Client: What surface does this 87-residue minibinder cover? The target is a peptidyl-prolyl cis-trans isomerase from a flowering plant.

Target sequence: MASAISAGPTPPSATASSVEWHQRPPNPKNPVVFFDVTIGSIPAGRIKMELFADIVPKTAENFRQLCTGEYRKTQQPQGYKGCQFHRVIKDFMIQGGDFLKGDGSGCISIYGTKFDDENFIAKHTGPGLLSMANSGANSNGSQFFLTCAKCEWLDNKHVVFGRVLGDGLLVLRKIENVATGPNNRPKLACVISECGEM

Starting binder: MEEEVRKMYRIFSSLDEDQRVAFLKDKALEIIRESENDEEGIRKVRERFGKLFNLYKVEGKEKYAKIVEELLEILVEIVREERRRRQ

This is the structural model for those sequences.
Amino acid sequence: MASAISAGPTPPSATASSVEWHQRPPNPKNPVVFFDVTIGSIPAGRIKMELFADIVPKTAENFRQLCTGEYRKTQQPQGYKGCQFHRVIKDFMIQGGDFLKGDGSGCISIYGTKFDDENFIAKHTGPGLLSMANSGANSNGSQFFLTCAKCEWLDNKHVVFGRVLGDGLLVLRKIENVATGPNNRPKLACVISECGEM
Amino acid sequence: MEEEVRKMYRIFSSLDEDQRVAFLKDKALEIIRESENDEEGIRKVRERFGKLFNLYKVEGKEKYAKIVEELLEILVEIVREERRRRQ
């Protein structure tokens, strides 16, 4: 107890469990992607995001390709450009990525209709985390959410795979505070007008 | 206090059915962990969840009010189970 600092091994899972993932130091080997967002057709800014390819490479690659438009179906690029944040809940999260249906009912990924939960190493420790929306275990598609706060009750049920960088949190807060109607849909469309990889 | 109950109302109302119990349990344990002792924590949970219950009752949302009430009824058992898991 008196020698609290130790050179001895620290169990990886215990260390990972105590990490503040929303404040994780950037890993320069991880991809960085962006959304340019409009609210009611007015530019709201850019959200840059680090994808945790170092811990969830399959999940990160799905999101990356949907940002770049590299995924193609019937020779047409598929992805997040033009997609809306269709569900916004203040103090909780903003959700988007349903480029098939636009209302949360669509499910498609670069790997097929859906893919398995890769792991739950990263936790919902604070605002600005990227996490996969799903309809139960092993049902990841294209839908994702960005946390507006710590969401501990979602830990081990949704795969956390990235985080917002820099001033992107300010843009997130703009979307978070839009007025919403039925099913928490923004009254002014929050659109990913452009997206890609940095 | 009133803002914290309003936040709980917004989030709880938005969750899928399978997450509602987990959310309230998580919030109860958070309040208890931040309190000086379990008795004070339980008192605070009863106060906040009681207000949440009343808000749902006034708005006619009986399903949500019932879930809040059920968790209040077993709050002490939730605390005891968490203590055993930590020991």
């Amino acid at each position: 107890m008196a020698s609290a600092i130790s050179a001895g091994p620290t169990p990886p899972s215990a260390t990972a469990s105590s990490v503040e993932w929303h404040q994780r130091p950037p890993n320069p080997k991880n991809p960085v992607v962006f959304f340019d967002v409009t609210i009611g057709s007015i530019p709201a800014g850019r959200i840059k995001m680090e994808l945790f390819a170092d811990i969830v490479p399959k999940t990160a690659e799905n999101f990356r390709q949907l940002c770049t438009g590299e995924y193609r179906k019937t020779q047409q690029p598929q992805g997040y450009k033009g997609c809306q944040f269709h569900r916004v809940i203040k103090d909780f999260m903003i959700q988007g990525g349903d480029f098939l249906k636009g209302d949360g009912s669509g499910c498609i990924s670069i790997y097929g209709t859906k893919f398995d939960d890769e792991n739950f190493i990263a936790k919902h420790t604070g605002p600005g985390l990227l996490s996969m929306a799903n309809s139960g275990a092993n049902s990841n598609g294209s839908q994702f959410f960005l946390t507006c706060a710590k969401c501990e009750w979602l830990d081990n049920k949704h795969v956390v795979f990235g985080r917002v960088l820099g001033d992107g949190l300010l843009v997130l807060r703009k979307i978070e505070n839009v007025a919403t109607g039925p099913n928490n849909r923004p009254k002014l469309a929050c659109v990913i007008s452009e997206c890609g990889e940095m | 206090m009133e803002e914290e109950v309003r936040k709980m109302y917004r989030i709880f109302s938005s969750l899928d059915e399978d997450q509602r119990v987990a959310f309230l349990k998580d919030k109860a344990l958070e309040i208890i962990r931040e309190s000086e002792n379990d008795e004070e924590g339980i008192r605070k949970v009863r106060e906040r969840f009681g207000k949440l219950f009343n808000l749902y009752k006034v708005e006619g949302k009986e399903k949500y009010a019932k879930i809040v009430e059920e968790l209040l009824e077993i709050l002490v058992e939730i605390v005891r189970e968490e203590r055993r898991r930590r020991q």

Consultant: Its first two helices cover a hydrophobic patch formed by the target's I89, F92 and W153, bordered by R87, K90, D91, E152 and H158. All structures and binding outcomes here come from computation rather than measurement. Each step mutates the template, meaning the best design so far.

Client: The first step is S14M. In helix 1, the binder's S14 rests against target I89 and makes a backbone hydrogen bond to R87. What happens?

Consultant: Predicted affinity falls sharply, and no reliable bound arrangement emerges. Methionine may fit poorly where the small serine sits, but there are no contacts to confirm that.

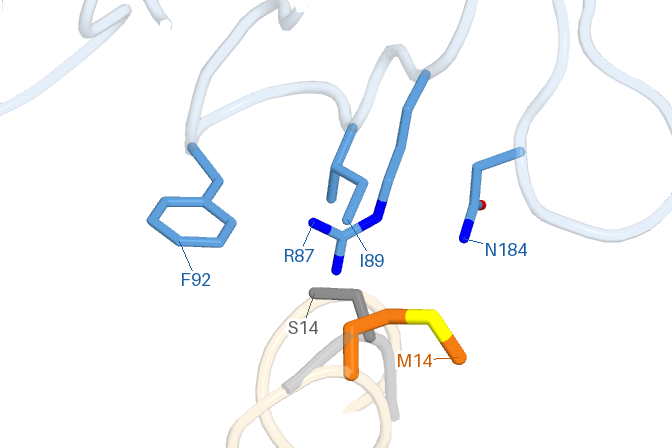
S14M near target R87, I89, F92 and N184, with the old side chain gray, the new one orange and target residues blue. These views use one predicted model apiece and draw its polar contacts as dashes; some don't hold up in repeat predictions, and the text doesn't count them.

Client: What about K7H? That helix 1 lysine lies against target D91.

Consultant: It is a far poorer predicted binder, with no dependable placement on the target. Histidine is shorter and mostly neutral, so it probably cannot replace a long, positive side chain beside an aspartate.

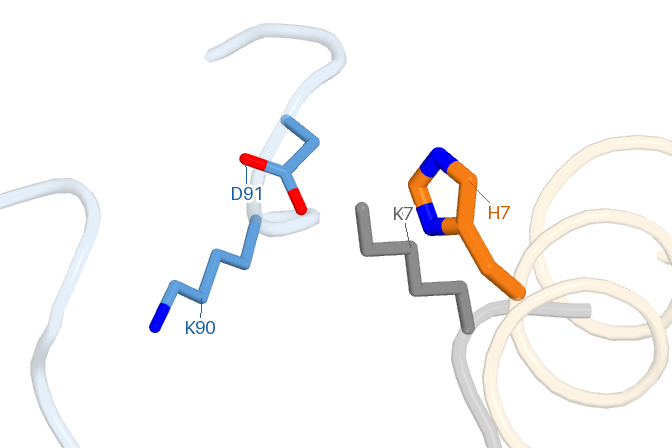
K7H beside target K90 and D91.

Client: Binder I11, also in helix 1, touches target F92 and W153. How does I11L fare?

Consultant: It underperforms badly in silico, and its docking is uncertain. Leucine is just as large and hydrophobic but branches at a different carbon, which suggests that shape matters against these rings.

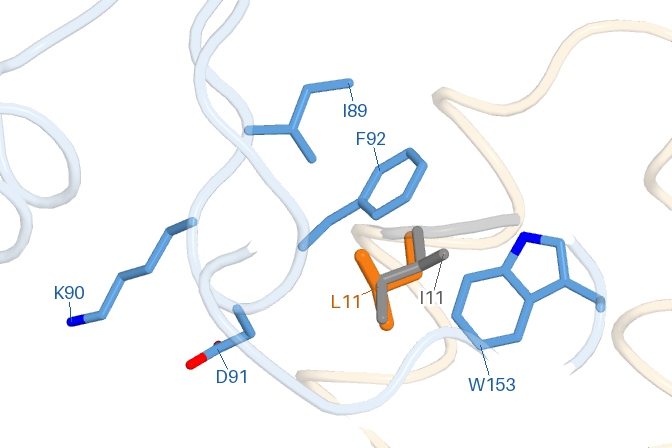
I11L with target I89, K90, D91, F92 and W153.

Client: In helix 2, K27 leans on target W153. What does K27E do?

Consultant: It is predicted to destabilize the complex, leaving no clear binding mode. Lysine's long, positively tipped chain may suit the tryptophan ring better than a shorter acid does.

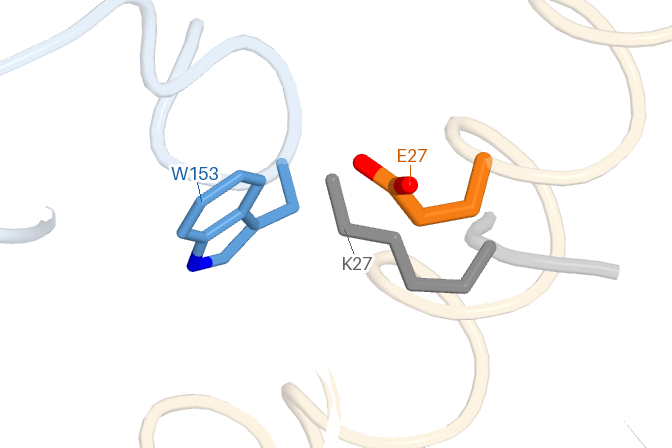
K27E next to target W153.

Client: And R10Y? This helix 1 arginine contacts target K90 and forms a salt bridge with D91.

Consultant: Predicted affinity drops steeply. The binder cannot be placed reliably, plausibly because tyrosine has no positive charge to pair with target D91.

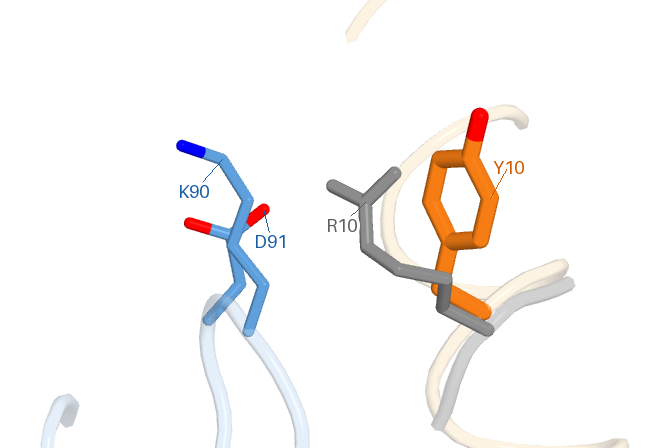
R10Y alongside target K90 and D91.

Client: S14W returns to the serine that meets target R87 and I89. What is the result?

Consultant: It is a poorer predicted binder than the template. The tryptophan reaches target R87, I89, F92, M93, F145 and H158, and hydrogen bonds to Q95. Elsewhere, binder L15 trades target F92 for W153, and binder Q19 meets target K157. However, binder R10 leaves target K90, and binder R33 loses its salt bridge to target E152. Accommodating the ring seems to shift the interface at a cost the added contacts do not repay.

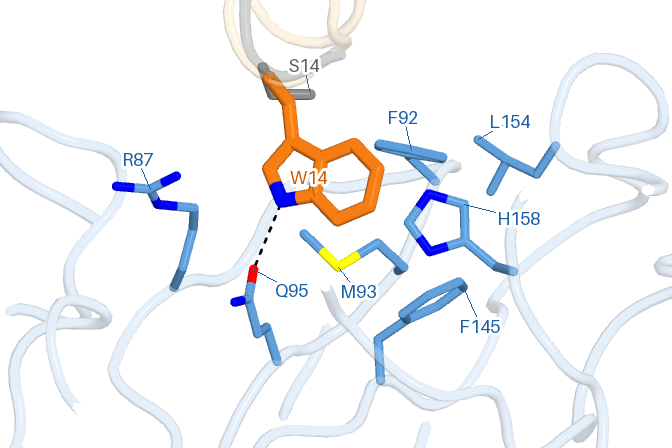
S14W, with the old binder overlaid on the new pose, among target R87, F92, M93, Q95, F145 and H158.

Client: Suppose that same serine, by target R87 and I89, takes the mutation S14D?

Consultant: The complex is predicted to be greatly destabilized, and no trustworthy geometry results. Although an arginine is nearby, burying a carboxylate beside the hydrophobic patch may cost more than any charge pairing returns.

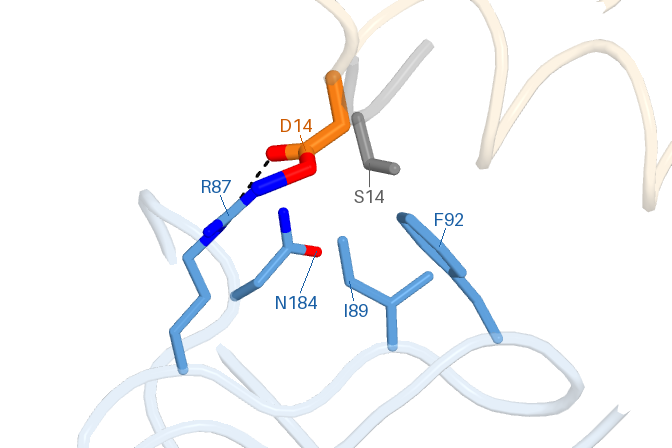
S14D near target R87, I89, F92 and N184.

Client: R10D replaces the arginine that contacts target K90 and pairs with D91. How does it compare?

Consultant: It underperforms the template by a wide margin in silico, without settling into a credible complex. The likely reason is that attraction to target D91 becomes repulsion.

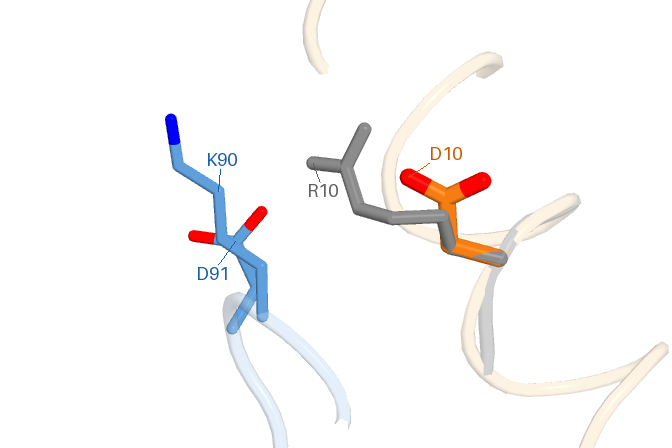
R10D, overlaid on the earlier design's pose, with target K90 and D91.

Client: Binder M8 sits in helix 1 and has no persistent contact with the target. What about M8D?

Consultant: Predicted affinity falls. The aspartate has no lasting contact either, while binder Q19 gains target L154 and binder K27 loses target W153. These shifts do not clearly explain the result. Aspartate favors helices less than methionine does, so the cost may lie within the binder.

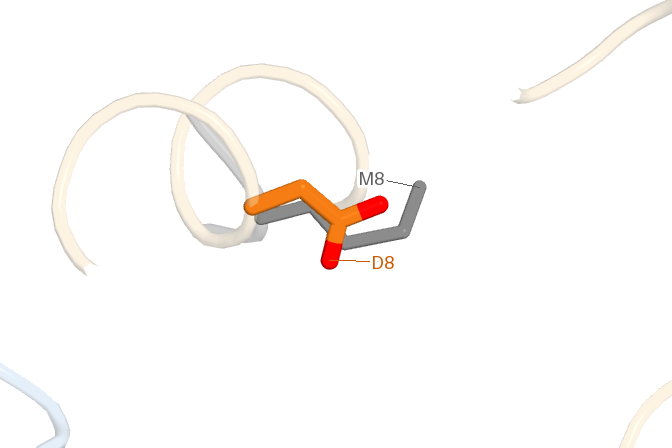
M8D, with no target residue close enough to be drawn.

Client: F23, in helix 2, lies against target W153. What comes of F23N?

Consultant: That makes a much poorer predicted binder, whose position on the target is unresolved. A small polar amide probably cannot replace the broad nonpolar face that phenylalanine offers the tryptophan.

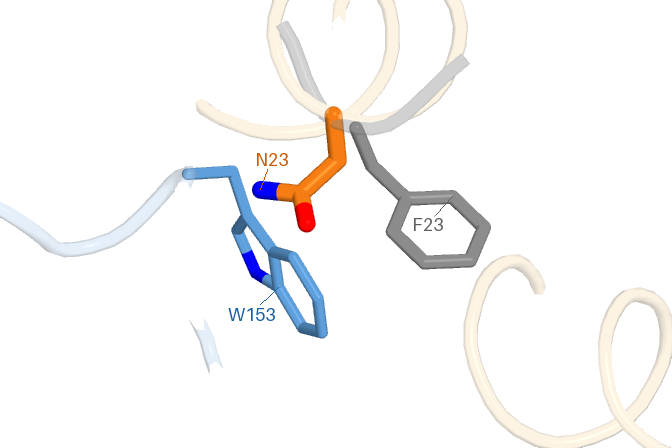
F23N, superimposed on the earlier design's pose, beside target W153.

Client: How about K27W, at the lysine resting on target W153?

Consultant: It underperforms in silico. The new tryptophan finds no consistent partner, and binder R10 loses its contact with target K90. A rigid ring may be unable to follow the path of the flexible lysine.

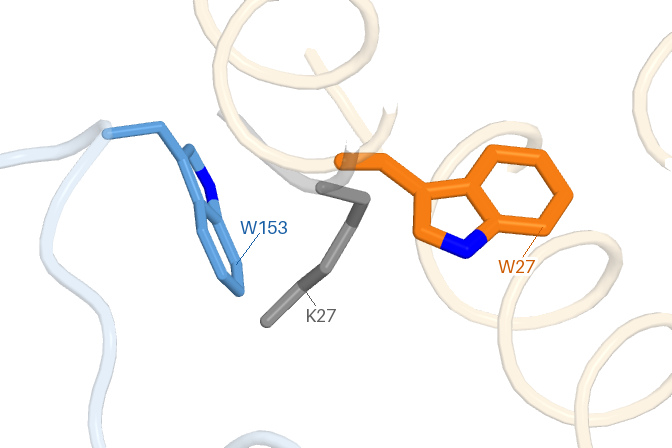
K27W with target W153.

Client: I11Y changes the isoleucine that sits against target F92 and W153. What is predicted?

Consultant: A large fall in predicted affinity, with no convincing bound structure. Since leucine also fares badly, this site appears to favor isoleucine's particular shape over other hydrophobic bulk.

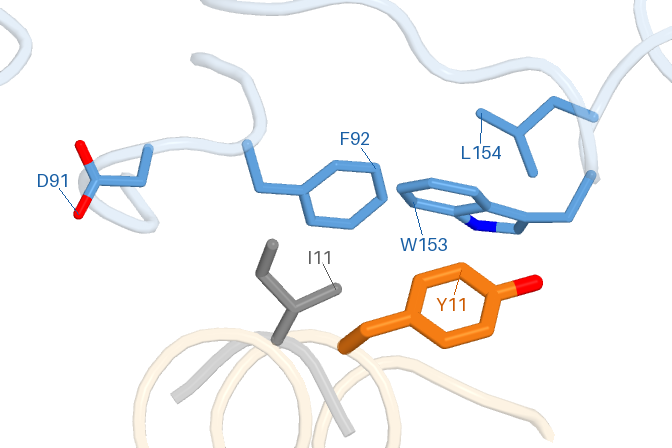
I11Y amid target D91, F92, W153 and L154.

Client: A22, in helix 2, only grazes target W153 and K157. What does A22V do?

Consultant: It is predicted to destabilize the complex. The valine and binder L15 both come against target W153, and binder D18 forms a salt bridge with target K157. But binder R10, K27 and R33 lose their respective contacts with target K90, W153 and E152. The added bulk may nudge the helices into a less favorable seat.

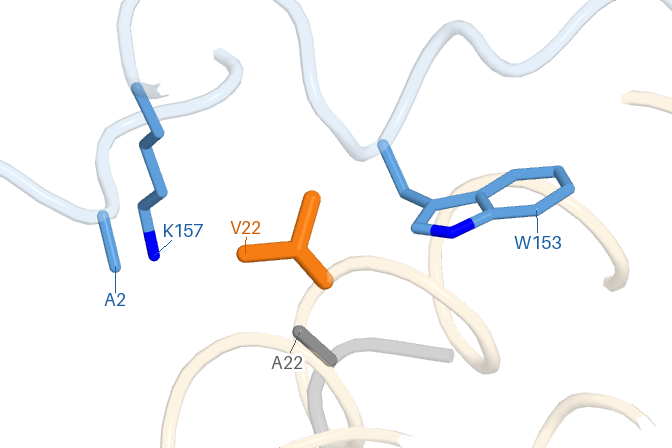
A22V near target A2, W153 and K157.

Client: Farther along helix 2, R33 has that salt bridge to target E152. And R33E?

Consultant: Predicted affinity is essentially unchanged, so the starting design remains the template. The glutamate makes no sustained contact, binder E30 now lies near the similarly charged target E152, and binder K27 leaves target W153. This salt bridge seems to contribute little, perhaps because water competes for both charges.

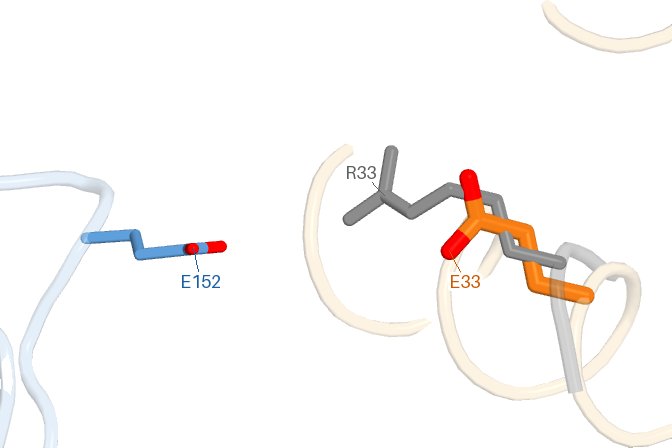
R33E and target E152.

Client: What about F23I, again at the phenylalanine touching target W153?

Consultant: It underperforms severely in silico, and no well-defined complex appears. With both asparagine and isoleucine faring so poorly, the position probably needs an aromatic ring's reach and flat face, beyond simple hydrophobicity.

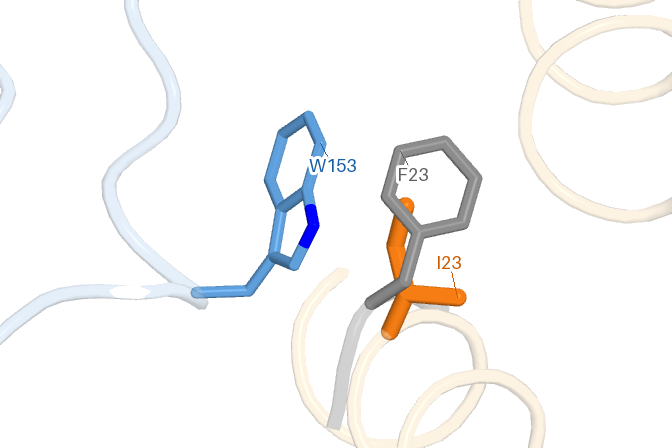
F23I beside target W153.

Client: D26, in helix 2, contacts target E152 and W153, with its charge close to the glutamate's. How does D26S fare?

Consultant: Predicted affinity rises sharply, and this variant becomes the template. The serine only brushes target E152 and W153, and binder K27 loses its contact with W153. The gain therefore probably comes from removing repulsion between neighboring acids. It also suggests that losing the lysine's contact need not be costly in itself.

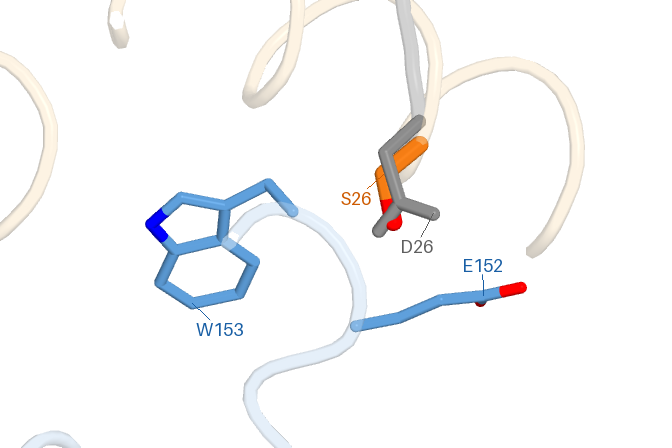
D26S with target E152 and W153.

Client: With D26S carried forward, what does R10L do? The arginine still meets target K90 and pairs with D91.

Consultant: It is a poorer predicted binder than the new template, so the arginine stays. Leucine merely skims target I89, although binder S26 now contacts and hydrogen bonds to target E152. As with tyrosine and aspartate, the missing salt bridge to target D91 is the likely cost.

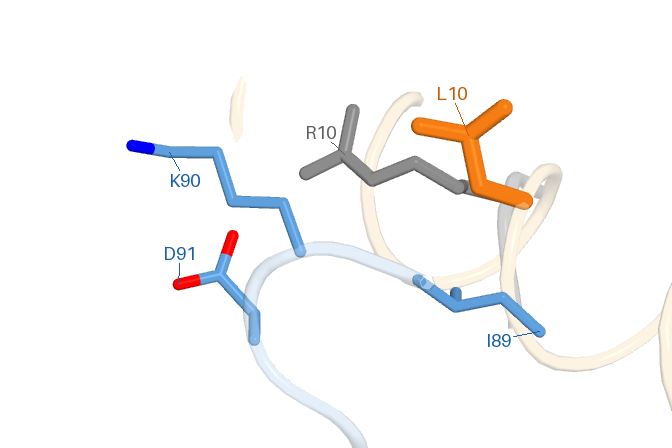
R10L near target I89, K90 and D91.

Client: Binder Q19, in helix 2, hydrogen bonds to target H158. What about Q19Y?

Consultant: It outperforms the D26S template in silico and is kept. Tyrosine preserves a hydrogen bond to target H158 while lying against W153, L154, K157 and H158 itself. It probably helps by covering more nonpolar surface without giving up the polar interaction.

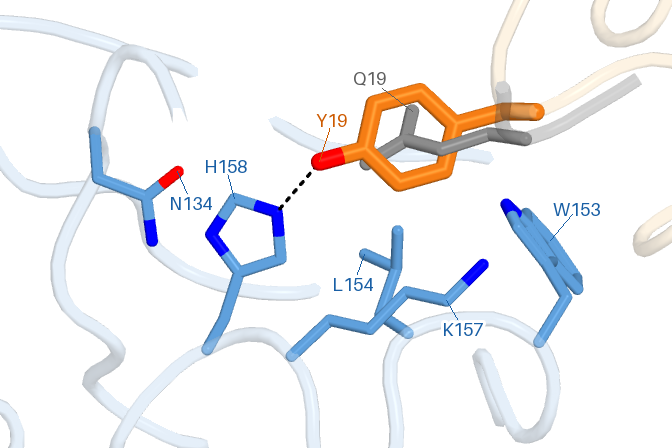
Q19Y among target N134, W153, L154, K157 and H158.

Client: Which design is best overall?

Consultant: D26S/Q19Y, a far better predicted binder than the starting design, with a confidently modelled interface.

Final binder: MEEEVRKMYRIFSSLDEDYRVAFLKSKALEIIRESENDEEGIRKVRERFGKLFNLYKVEGKEKYAKIVEELLEILVEIVREERRRRQ

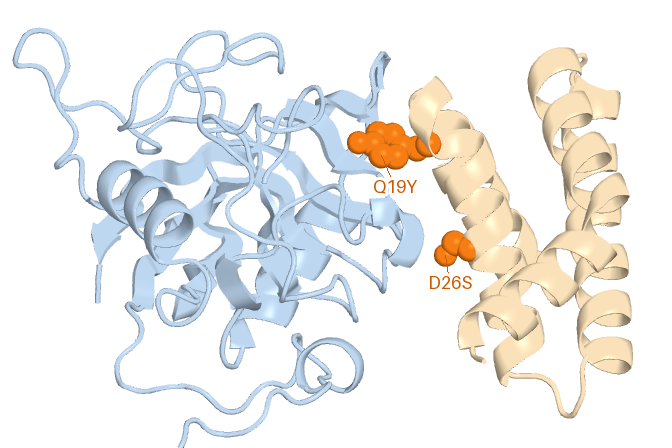
The whole final complex, with the target pale blue, the binder pale orange and the D26S/Q19Y side chains as orange spheres.

Client: So what does this target want from a binder?

Consultant: The predictions favor a closely fitted hydrophobic center over target F92 and W153, built from binder I11, L15 and an aromatic F23. A tyrosine at binder position 19 extends that cover while hydrogen bonding to target H158. Small residues are preferred at binder positions 14 and 22, serine and alanine respectively, even when larger ones add contacts.

At the edges, the predictions favor long, positive side chains at binder positions 7 and 10, facing target D91, and a small neutral one at 26, beside target E152. Binder M8 and K27 do better than the replacements tried, while position 33 tolerates charge reversal. The things to avoid are acids pressed against target D91 or E152, reshaping binder I11 or F23, and bulk that gains new contacts by displacing established ones.